# Antibody Fv variants against urease subunit gamma

Target, urease subunit gamma from *Prochlorococcus marinus*: MHLSPQEKDKLLIFSAALLAERRLSRGLKLNYPETIAFLSFQVLEGARDGKSVSQLMSEGTTWLSKSQVMEGIPEMVDEVQIEAVFPDGTKLVTIHNPIN

Starting Fv: VH: QVQLVQSGAEVKKPGASVKVSCKASGYTFTKAFIHWVRQAPGQGLEWVGWINIKKGRPFYAQKFRGRVTMTRDTSISTAYMELSRLRSDDTAVYYCARLGLGILPFRKGLAPWGRGTLVTVSS VL: QAVLTQPPSVSGAPGQRVTISCTGSSSNSGFSSYIHWYQQLPGTAPKLLIYENNKRASGVPDRFSGSKSGTSASLAITGLQAEDEADYYCQSMDDNLLTWVFGGGTQLTVL

Co-folded model of the target and the binder:
């Protein structure tokens, strides 16, 4: 089975997000790629759950706190952007200042 | 066009402090990080830290924590690095360099660089 | 801590190909383990040459190329010219410490 580059990237995001969730449940702080993967995955799952783009953009600033990520990550992660599939097509979701 | 202009050379005694400036032009100053990198004579590049210009918050290399302060003044598009309790092994050229703010900044390199500020620490 | 290891020097004749290696520690693995390359001509500031492993910065000739496989990266220069005599640095970010790490540098001599 051959995967497109986009399909390979999505599988990497899903795998990294699963590890990030496990690390959060253990009380560990997320590093940079874990933070990006976790936030991106929440967008993809929210779109599947039927949330709107505006709901995801608003909620996305509440999914991680400063205490759940390593030092410097809130300042390094200015925004997260991911394409998600909605009933009316593929749309770009951008979460500005996701970690407060 | 895009430029980083640094302050002039400094000569300091051990125990003193130095404050180096880096004035930006040709881009939106608040849409970037400024990194500080030093190079001792005959040596390689050593990363000192970065500052998120939009948020005004720095992140420092472990080696310099407690001695370095990075700030900025957005009204004059200028970033600063102050290093305290200077030692002779702090003698180096100190560079500022730009990293664009946005999506996945770690995929970008540092460009442009300032021309450097020589800081000499001698008794 | 991430560590990037480069040979201290390499040399080549005009017109030849040279490569400069950059070998990372295991902490360079993951999503943000991209390698960037800088050229520093004598008496000047570093200049971005290659970013994101293999992308040339604006104005960089195509005889400069980069590659990365696992924890090992390489800068290749073909058609070597006297003006290529410089120090070359690789650089990456440590995902866990958010630190920018430079290799020790490689002095290229054109014979």

The site combined a helical surface, including target Tyr32, Pro33, Glu75 and Met76, with loop residues Glu71, Gly72 and Asp78 and a strand carrying Glu79 and Gln81. It offered both nonpolar patches and acidic side chains.

Binder residues are labelled heavy or light, and unlabelled residues belong to the target. Numbering is sequential along each chain. All structures and outcomes here were predicted by computation, and none was tested in an experiment. Each trial was made on, and compared with, the best design so far, called the parent sequence.

## CDR-L3 and the heavy loops around Tyr32 and Glu75

Trial 1 made light L98N, replacing a CDR-L3 leucine that lay against Tyr32, Gly72 and Ile73. The variant behaved as an improved binder in the model and became the parent sequence. The asparagine hydrogen-bonded to the Glu71 backbone and touched Met76, as heavy Phe106 and light Met93 now did too. These gains may have outweighed the loss of light Phe31's contact with Pro33 and light Asn96's bond to Asn31.

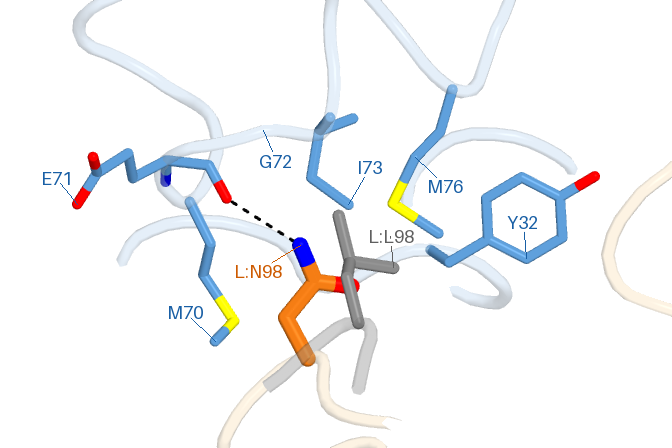
Light L98N, with the old side chain in gray, the new one in orange, and target Tyr32, Glu71, Gly72, Ile73 and Met76 in blue. These views use one predicted model apiece and draw its polar contacts as dashes; some don't hold up in repeat predictions, and the text doesn't count them.

Trial 2 combined heavy R57Y, heavy F106Y and light L97I. The arginine had formed a salt bridge with Glu75, the phenylalanine had contacted Tyr32 and Met76, and the leucine had grazed Met70. Per the model, the set probably impaired recognition severely, and it was dropped. The complex could not be placed reliably, so no contacts explained the loss.

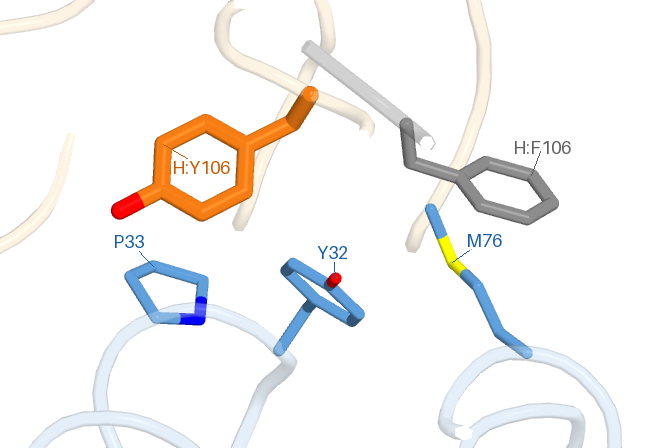
Heavy F106Y beside target Tyr32, Pro33 and Met76.

Trial 3 paired heavy L104H with light D95Y, at residues that had rested on Ile36 and Pro33, respectively. The predicted effect on binding was favorable, and both were carried forward. The histidine only brushed Tyr32 and Ile36, while the tyrosine covered Pro33 and Tyr32, which light Met93 no longer reached. An aromatic ring plausibly suited this patch better than a carboxylate, although neither mutation was tried alone.

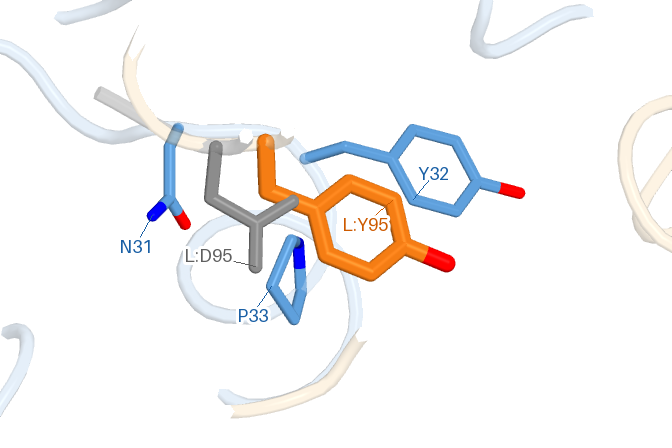
Light D95Y beside target Asn31, Tyr32 and Pro33.

Trial 4 made heavy R57P, heavy I103L and light Y95T. The old residues had engaged Glu75, the Glu79 and Gln81 strand, and the Tyr32 and Pro33 patch, in that order. Modelled binding worsened, and the parent sequence stood. Proline touched Glu75 without a salt bridge, and threonine reached only Pro33. The leucine added Val80 to its strand contacts, apparently too little to compensate.

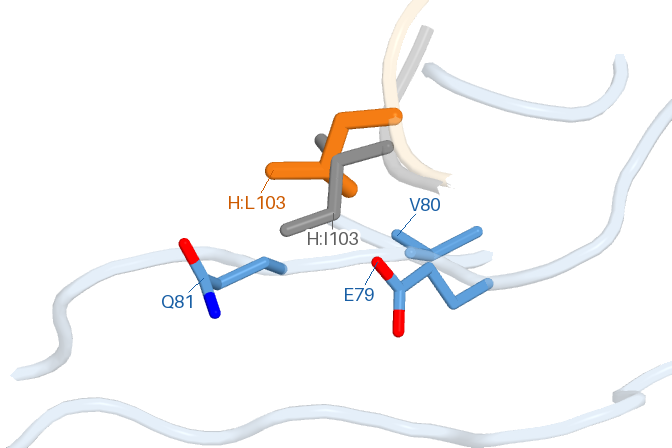
Heavy I103L against target Glu79, Val80 and Gln81.

## The heavy chain along Glu71, Glu75 and Asp78

Trial 5 combined heavy F33Y, R57P and F59W. The first two positions had contacted Glu75, and the third Glu71 and Gly72. Following these mutations, the Fv was predicted to bind far more weakly, and none was kept. The tyrosine hydrogen-bonded to the backbone of Glu75 and Met76, but proline could not pair with the Glu75 charge. Heavy Trp50 also lost Gly72, heavy Leu101 lost Asp78, and heavy Arg65 lost its salt bridge to Glu71. Bulkier rings or a proline-constrained backbone may have shifted the fit.

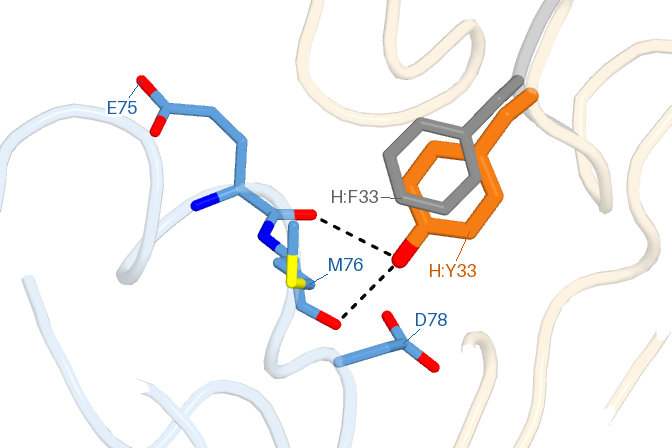
Heavy F33Y near target Glu75, Met76 and Asp78.

Trial 6 made heavy K54N and F59K, replacing a lysine paired with Asp78 and a ring lying over Glu71 and Gly72. The variant behaved as a badly compromised binder in the model and was set aside. The asparagine found no lasting contact, while the new lysine formed a salt bridge with Glu71 but left Gly72. The new charge pair seemingly could not replace what had been removed.

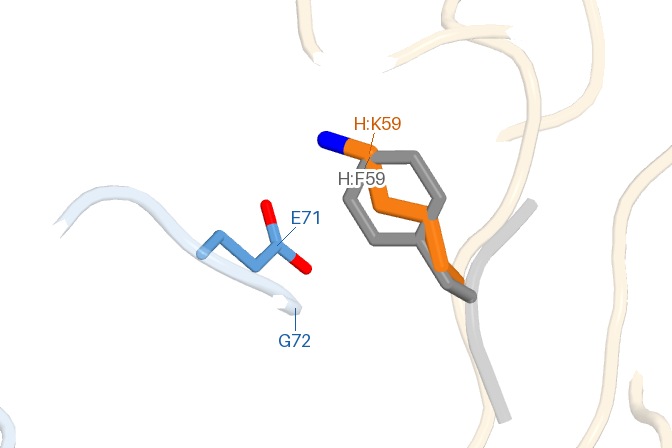
Heavy F59K beside target Glu71 and Gly72.

Trial 7 introduced heavy N52E, R57K and H104F. The asparagine had bonded to the Glu75 backbone, the arginine had paired with its carboxylate, and the histidine had skimmed Tyr32 and Ile36. Per the model, recognition probably suffered greatly, and the parent sequence was retained. The glutamate and lysine touched Glu75 without those polar bonds, and the phenylalanine stayed peripheral. Heavy Lys54 lost Asp78, and heavy Lys55 lost Pro74 and Glu75. Placing a carboxylate against this acidic surface was a likely contributor.

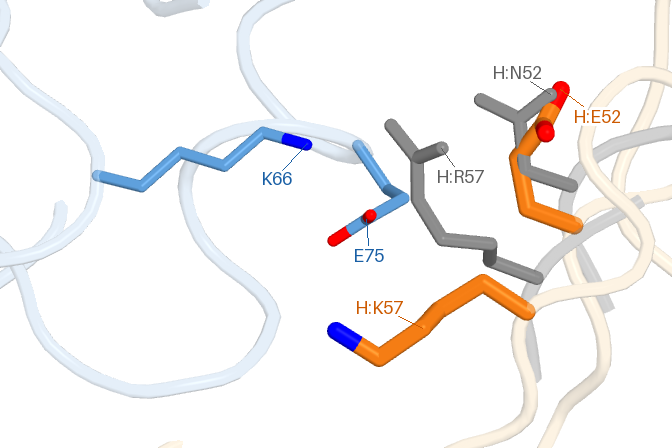
Heavy R57K and N52E with target Lys66 and Glu75.

Trial 8 made heavy L101R alone, at a CDR-H3 leucine that lay against Asp78. The computed effect on binding was detrimental, and the mutation was not kept. The arginine formed a salt bridge with Asp78, but heavy Lys54 lost its own, and heavy Asn52 lost its packing against Glu75. The arginine appeared to compete for a carboxylate that already had a partner.

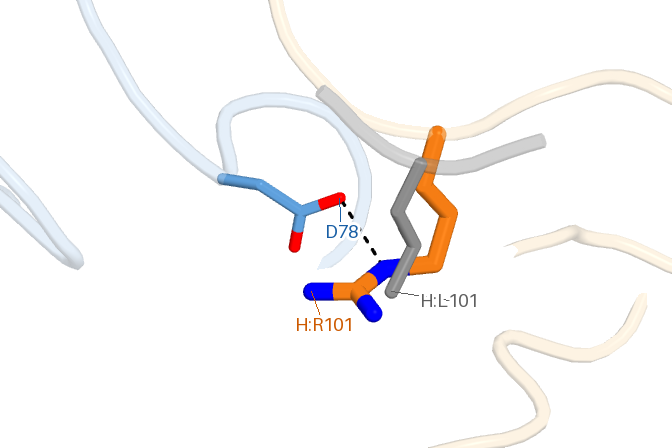
Heavy L101R beside target Asp78.

## The Tyr32 patch and the CDR-H2 flank

Trial 9 paired heavy F59N with light Y95K, replacing the ring over Glu71 and Gly72 and the ring over Tyr32 and Pro33. Predicted binding worsened sharply, and both were dropped. No dependable binding geometry emerged, so the contacts gave no explanation, though removing aromatic surface from both chains may have been costly.

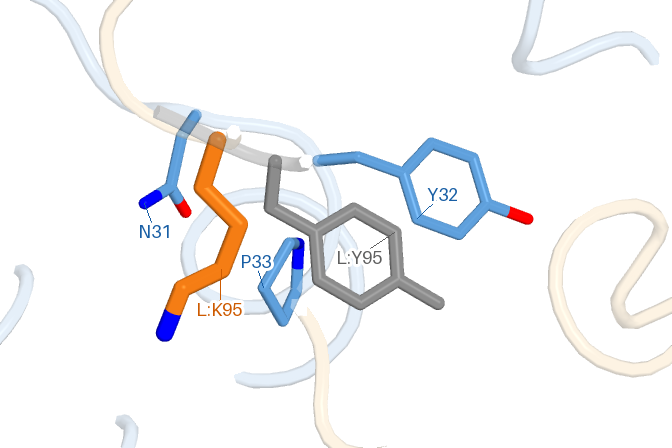
Light Y95K near target Asn31, Tyr32 and Pro33.

Trial 10 combined heavy L101R and F106L, where leucine had touched Asp78 and phenylalanine Tyr32 and Met76. Following the pair, the Fv was expected to bind about as strongly as before, and the parent sequence stayed. The arginine again took Asp78 from heavy Lys54, but heavy Asn52 gained a hydrogen bond to it. The new leucine contacted only Tyr32. Comparison with trial 8 suggested that heavy F106L offset the arginine's cost.

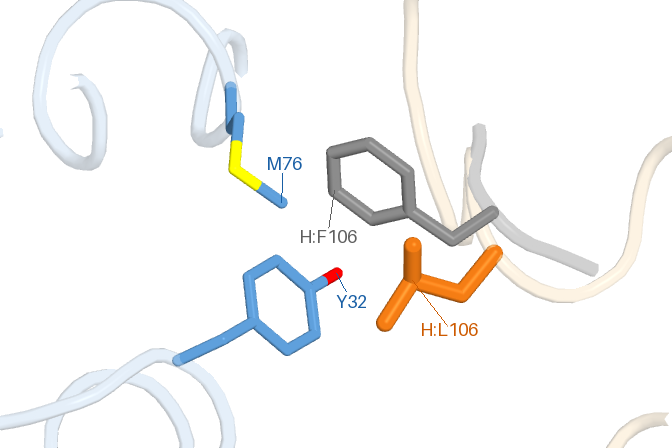
Heavy F106L with target Tyr32 and Met76.

Trial 11 made heavy R57K and F106R. The old arginine had paired with Glu75 close to the positive Lys66, and the phenylalanine had spanned Tyr32 and Met76. The variant behaved as a compromised binder in the model and was not retained. The lysine preserved the old contacts, heavy Arg106 reached only Tyr32, and heavy Asn52 no longer packed against Glu75. Since leucine had also given up Met76, charge at heavy position 106 seemed the likelier problem.

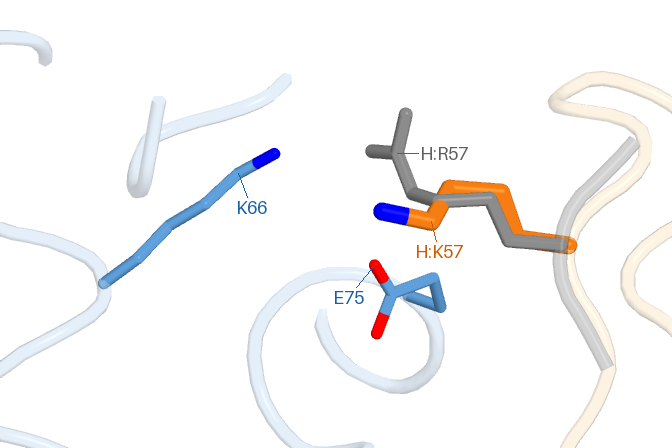
Heavy R57K near target Lys66 and Glu75.

Trial 12 combined heavy R57K, heavy F106I and light L97R, replacing the same two heavy residues and the leucine that grazed Met70. Per the model, the set probably enhanced recognition, and all three entered the parent sequence. The lysine lay against Glu75, still near Lys66 but without a salt bridge. The isoleucine contacted Tyr32, and the arginine scarcely reached Met70. An aliphatic side chain may have fitted Tyr32 well, consistent with trial 10, but the contacts did not clearly explain the gain.

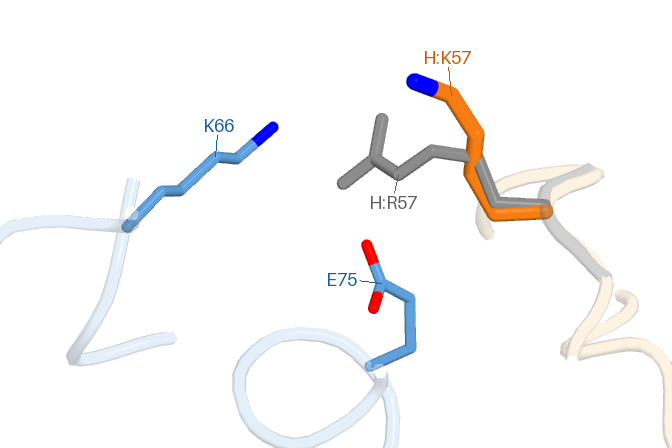
Heavy R57K with target Lys66 and Glu75.

## CDR-H2 and CDR-L3 around Gly72 and Met76

Trial 13 made heavy F33L, heavy W50P and light N96I. Both rings had rested on Glu75 and Met76, the tryptophan also on Gly72, while the asparagine had brushed Met70. The predicted effect was detrimental, and the set was dropped. Leucine hardly reached Glu75, proline held no stable contact, and isoleucine remained marginal. Heavy Gly102 gained a backbone hydrogen bond with Glu79, but heavy Ile103 lost that residue and heavy Lys54 lost Asp78. Reduced aromatic packing was the likely cause.

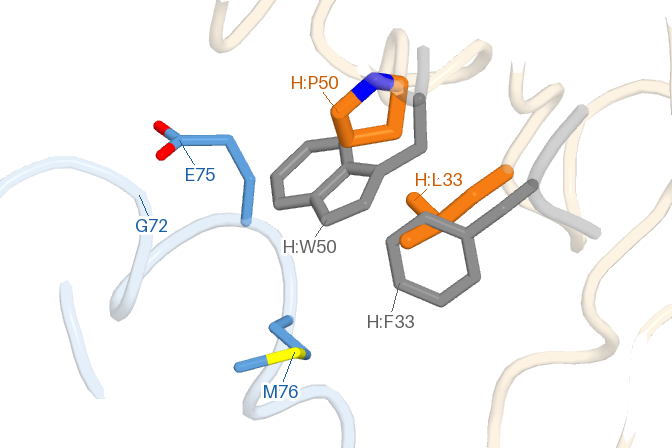
Heavy W50P and F33L with target Gly72, Glu75 and Met76.

Trial 14 made heavy K57I, at the lysine lying against Glu75 near Lys66. Modelled binding held about level, and the parent sequence kept its lysine. The isoleucine still touched Glu75, and heavy Pro105 gained contact with Tyr32. Positive charge seemed dispensable here, perhaps because attraction to Glu75 and repulsion from Lys66 roughly cancelled.

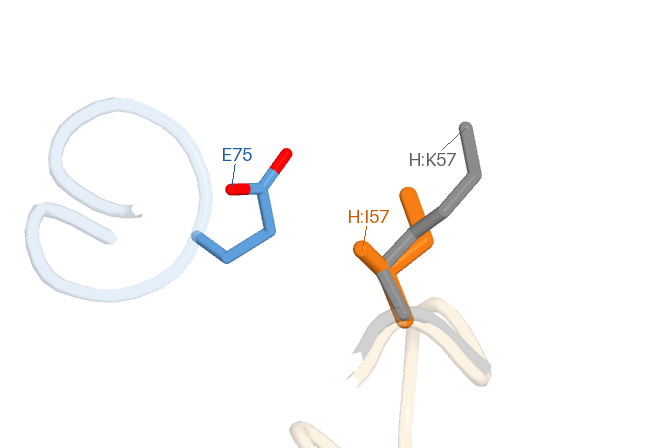
Heavy K57I beside target Glu75.

Trial 15 combined heavy W50L, heavy L101V and light Y95G. The tryptophan had covered Gly72, Glu75 and Met76, the leucine Asp78, and the tyrosine Tyr32 and Pro33. Following these mutations, the Fv was predicted to bind far more weakly, and none was kept. Its placement was too uncertain to read contacts, but shrinking all three side chains plausibly removed too much packing.

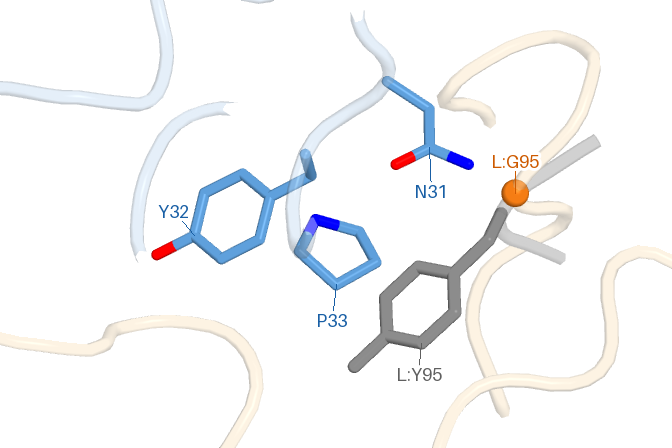
Light Y95G beside target Asn31, Tyr32 and Pro33.

Trial 16 made heavy W50Y alone, changing the ring over Gly72, Glu75 and Met76. The variant behaved as a severely compromised binder in the model and was discarded. The tyrosine hydrogen-bonded to the Gly72 backbone but lost the tryptophan's packing. Heavy Pro105 gained Met76, while heavy Asn52 stopped packing against Glu75. The broad indole surface apparently mattered more than an added hydrogen bond.

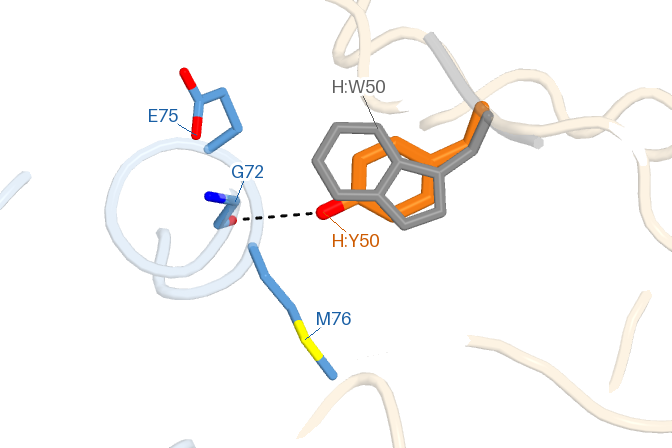
Heavy W50Y against target Gly72, Glu75 and Met76.

Trial 17 paired heavy N52R with light N98L, replacing asparagines bonded to the backbones of Glu75 and Glu71, respectively. Per the model, the pair probably impaired recognition, and it was not adopted. The arginine kept the Glu75 bond and paired with Asp78, which heavy Lys54 lost. The leucine traded the Glu71 bond for contact with Gly72 and Ile73. Heavy His104 gained Ile36, and heavy Pro105 replaced light Met93 at Met76. Trials 1 and 8 suggested that either mutation could have contributed.

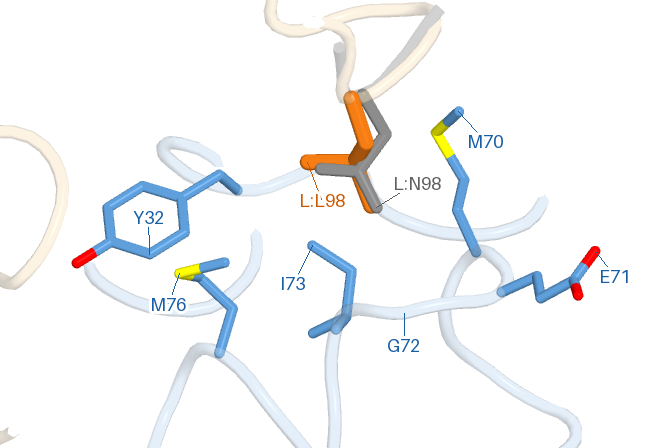
Light N98L among target Tyr32, Glu71, Gly72, Ile73 and Met76.

## The whole interface

The best design came from trial 12: VH: QVQLVQSGAEVKKPGASVKVSCKASGYTFTKAFIHWVRQAPGQGLEWVGWINIKKGKPFYAQKFRGRVTMTRDTSISTAYMELSRLRSDDTAVYYCARLGLGIHPIRKGLAPWGRGTLVTVSS VL: QAVLTQPPSVSGAPGQRVTISCTGSSSNSGFSSYIHWYQQLPGTAPKLLIYENNKRASGVPDRFSGSKSGTSASLAITGLQAEDEADYYCQSMDYNRNTWVFGGGTQLTVL

It carried heavy R57K, L104H and F106I with light D95Y, L97R and N98L. It was predicted to be far better than the start, with a confidently modelled interface in which heavy His104 hydrogen-bonded to Tyr32.

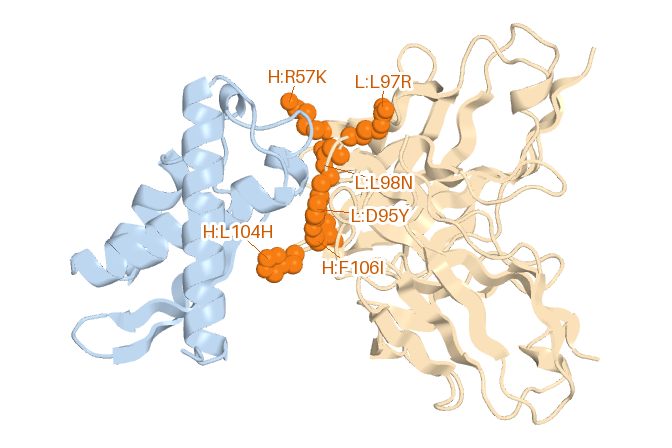
The final complex, with the target in pale blue, the binder in pale orange, and side chains that differ from the start as orange spheres.

The predictions favored broad aromatic packing, most clearly from heavy Trp50 over Gly72, Glu75 and Met76. Heavy Phe33 on Glu75 and Met76, heavy Phe59 on Glu71 and Gly72, and light Tyr95 on Tyr32 and Pro33 were supported only by combined mutations, as was an aliphatic residue at heavy position 106.

Among polar contacts, they favored small neutral amides bonded to target backbone, with light Asn98 at Glu71 and, less certainly, heavy Asn52 at Glu75. The best design also kept heavy Lys54 paired with Asp78, heavy Arg65 paired with Glu71, and heavy Lys55 bonded to Pro74 and Asn97. Heavy position 57 accepted lysine or isoleucine.

The predictions argued against shrinking the central rings, and variants with proline in CDR-H2 or charge at heavy position 52 or 106 fared poorly, though always alongside other mutations. Despite the acidic site, they did not favor new salt bridges that displaced existing charge pairs or packing.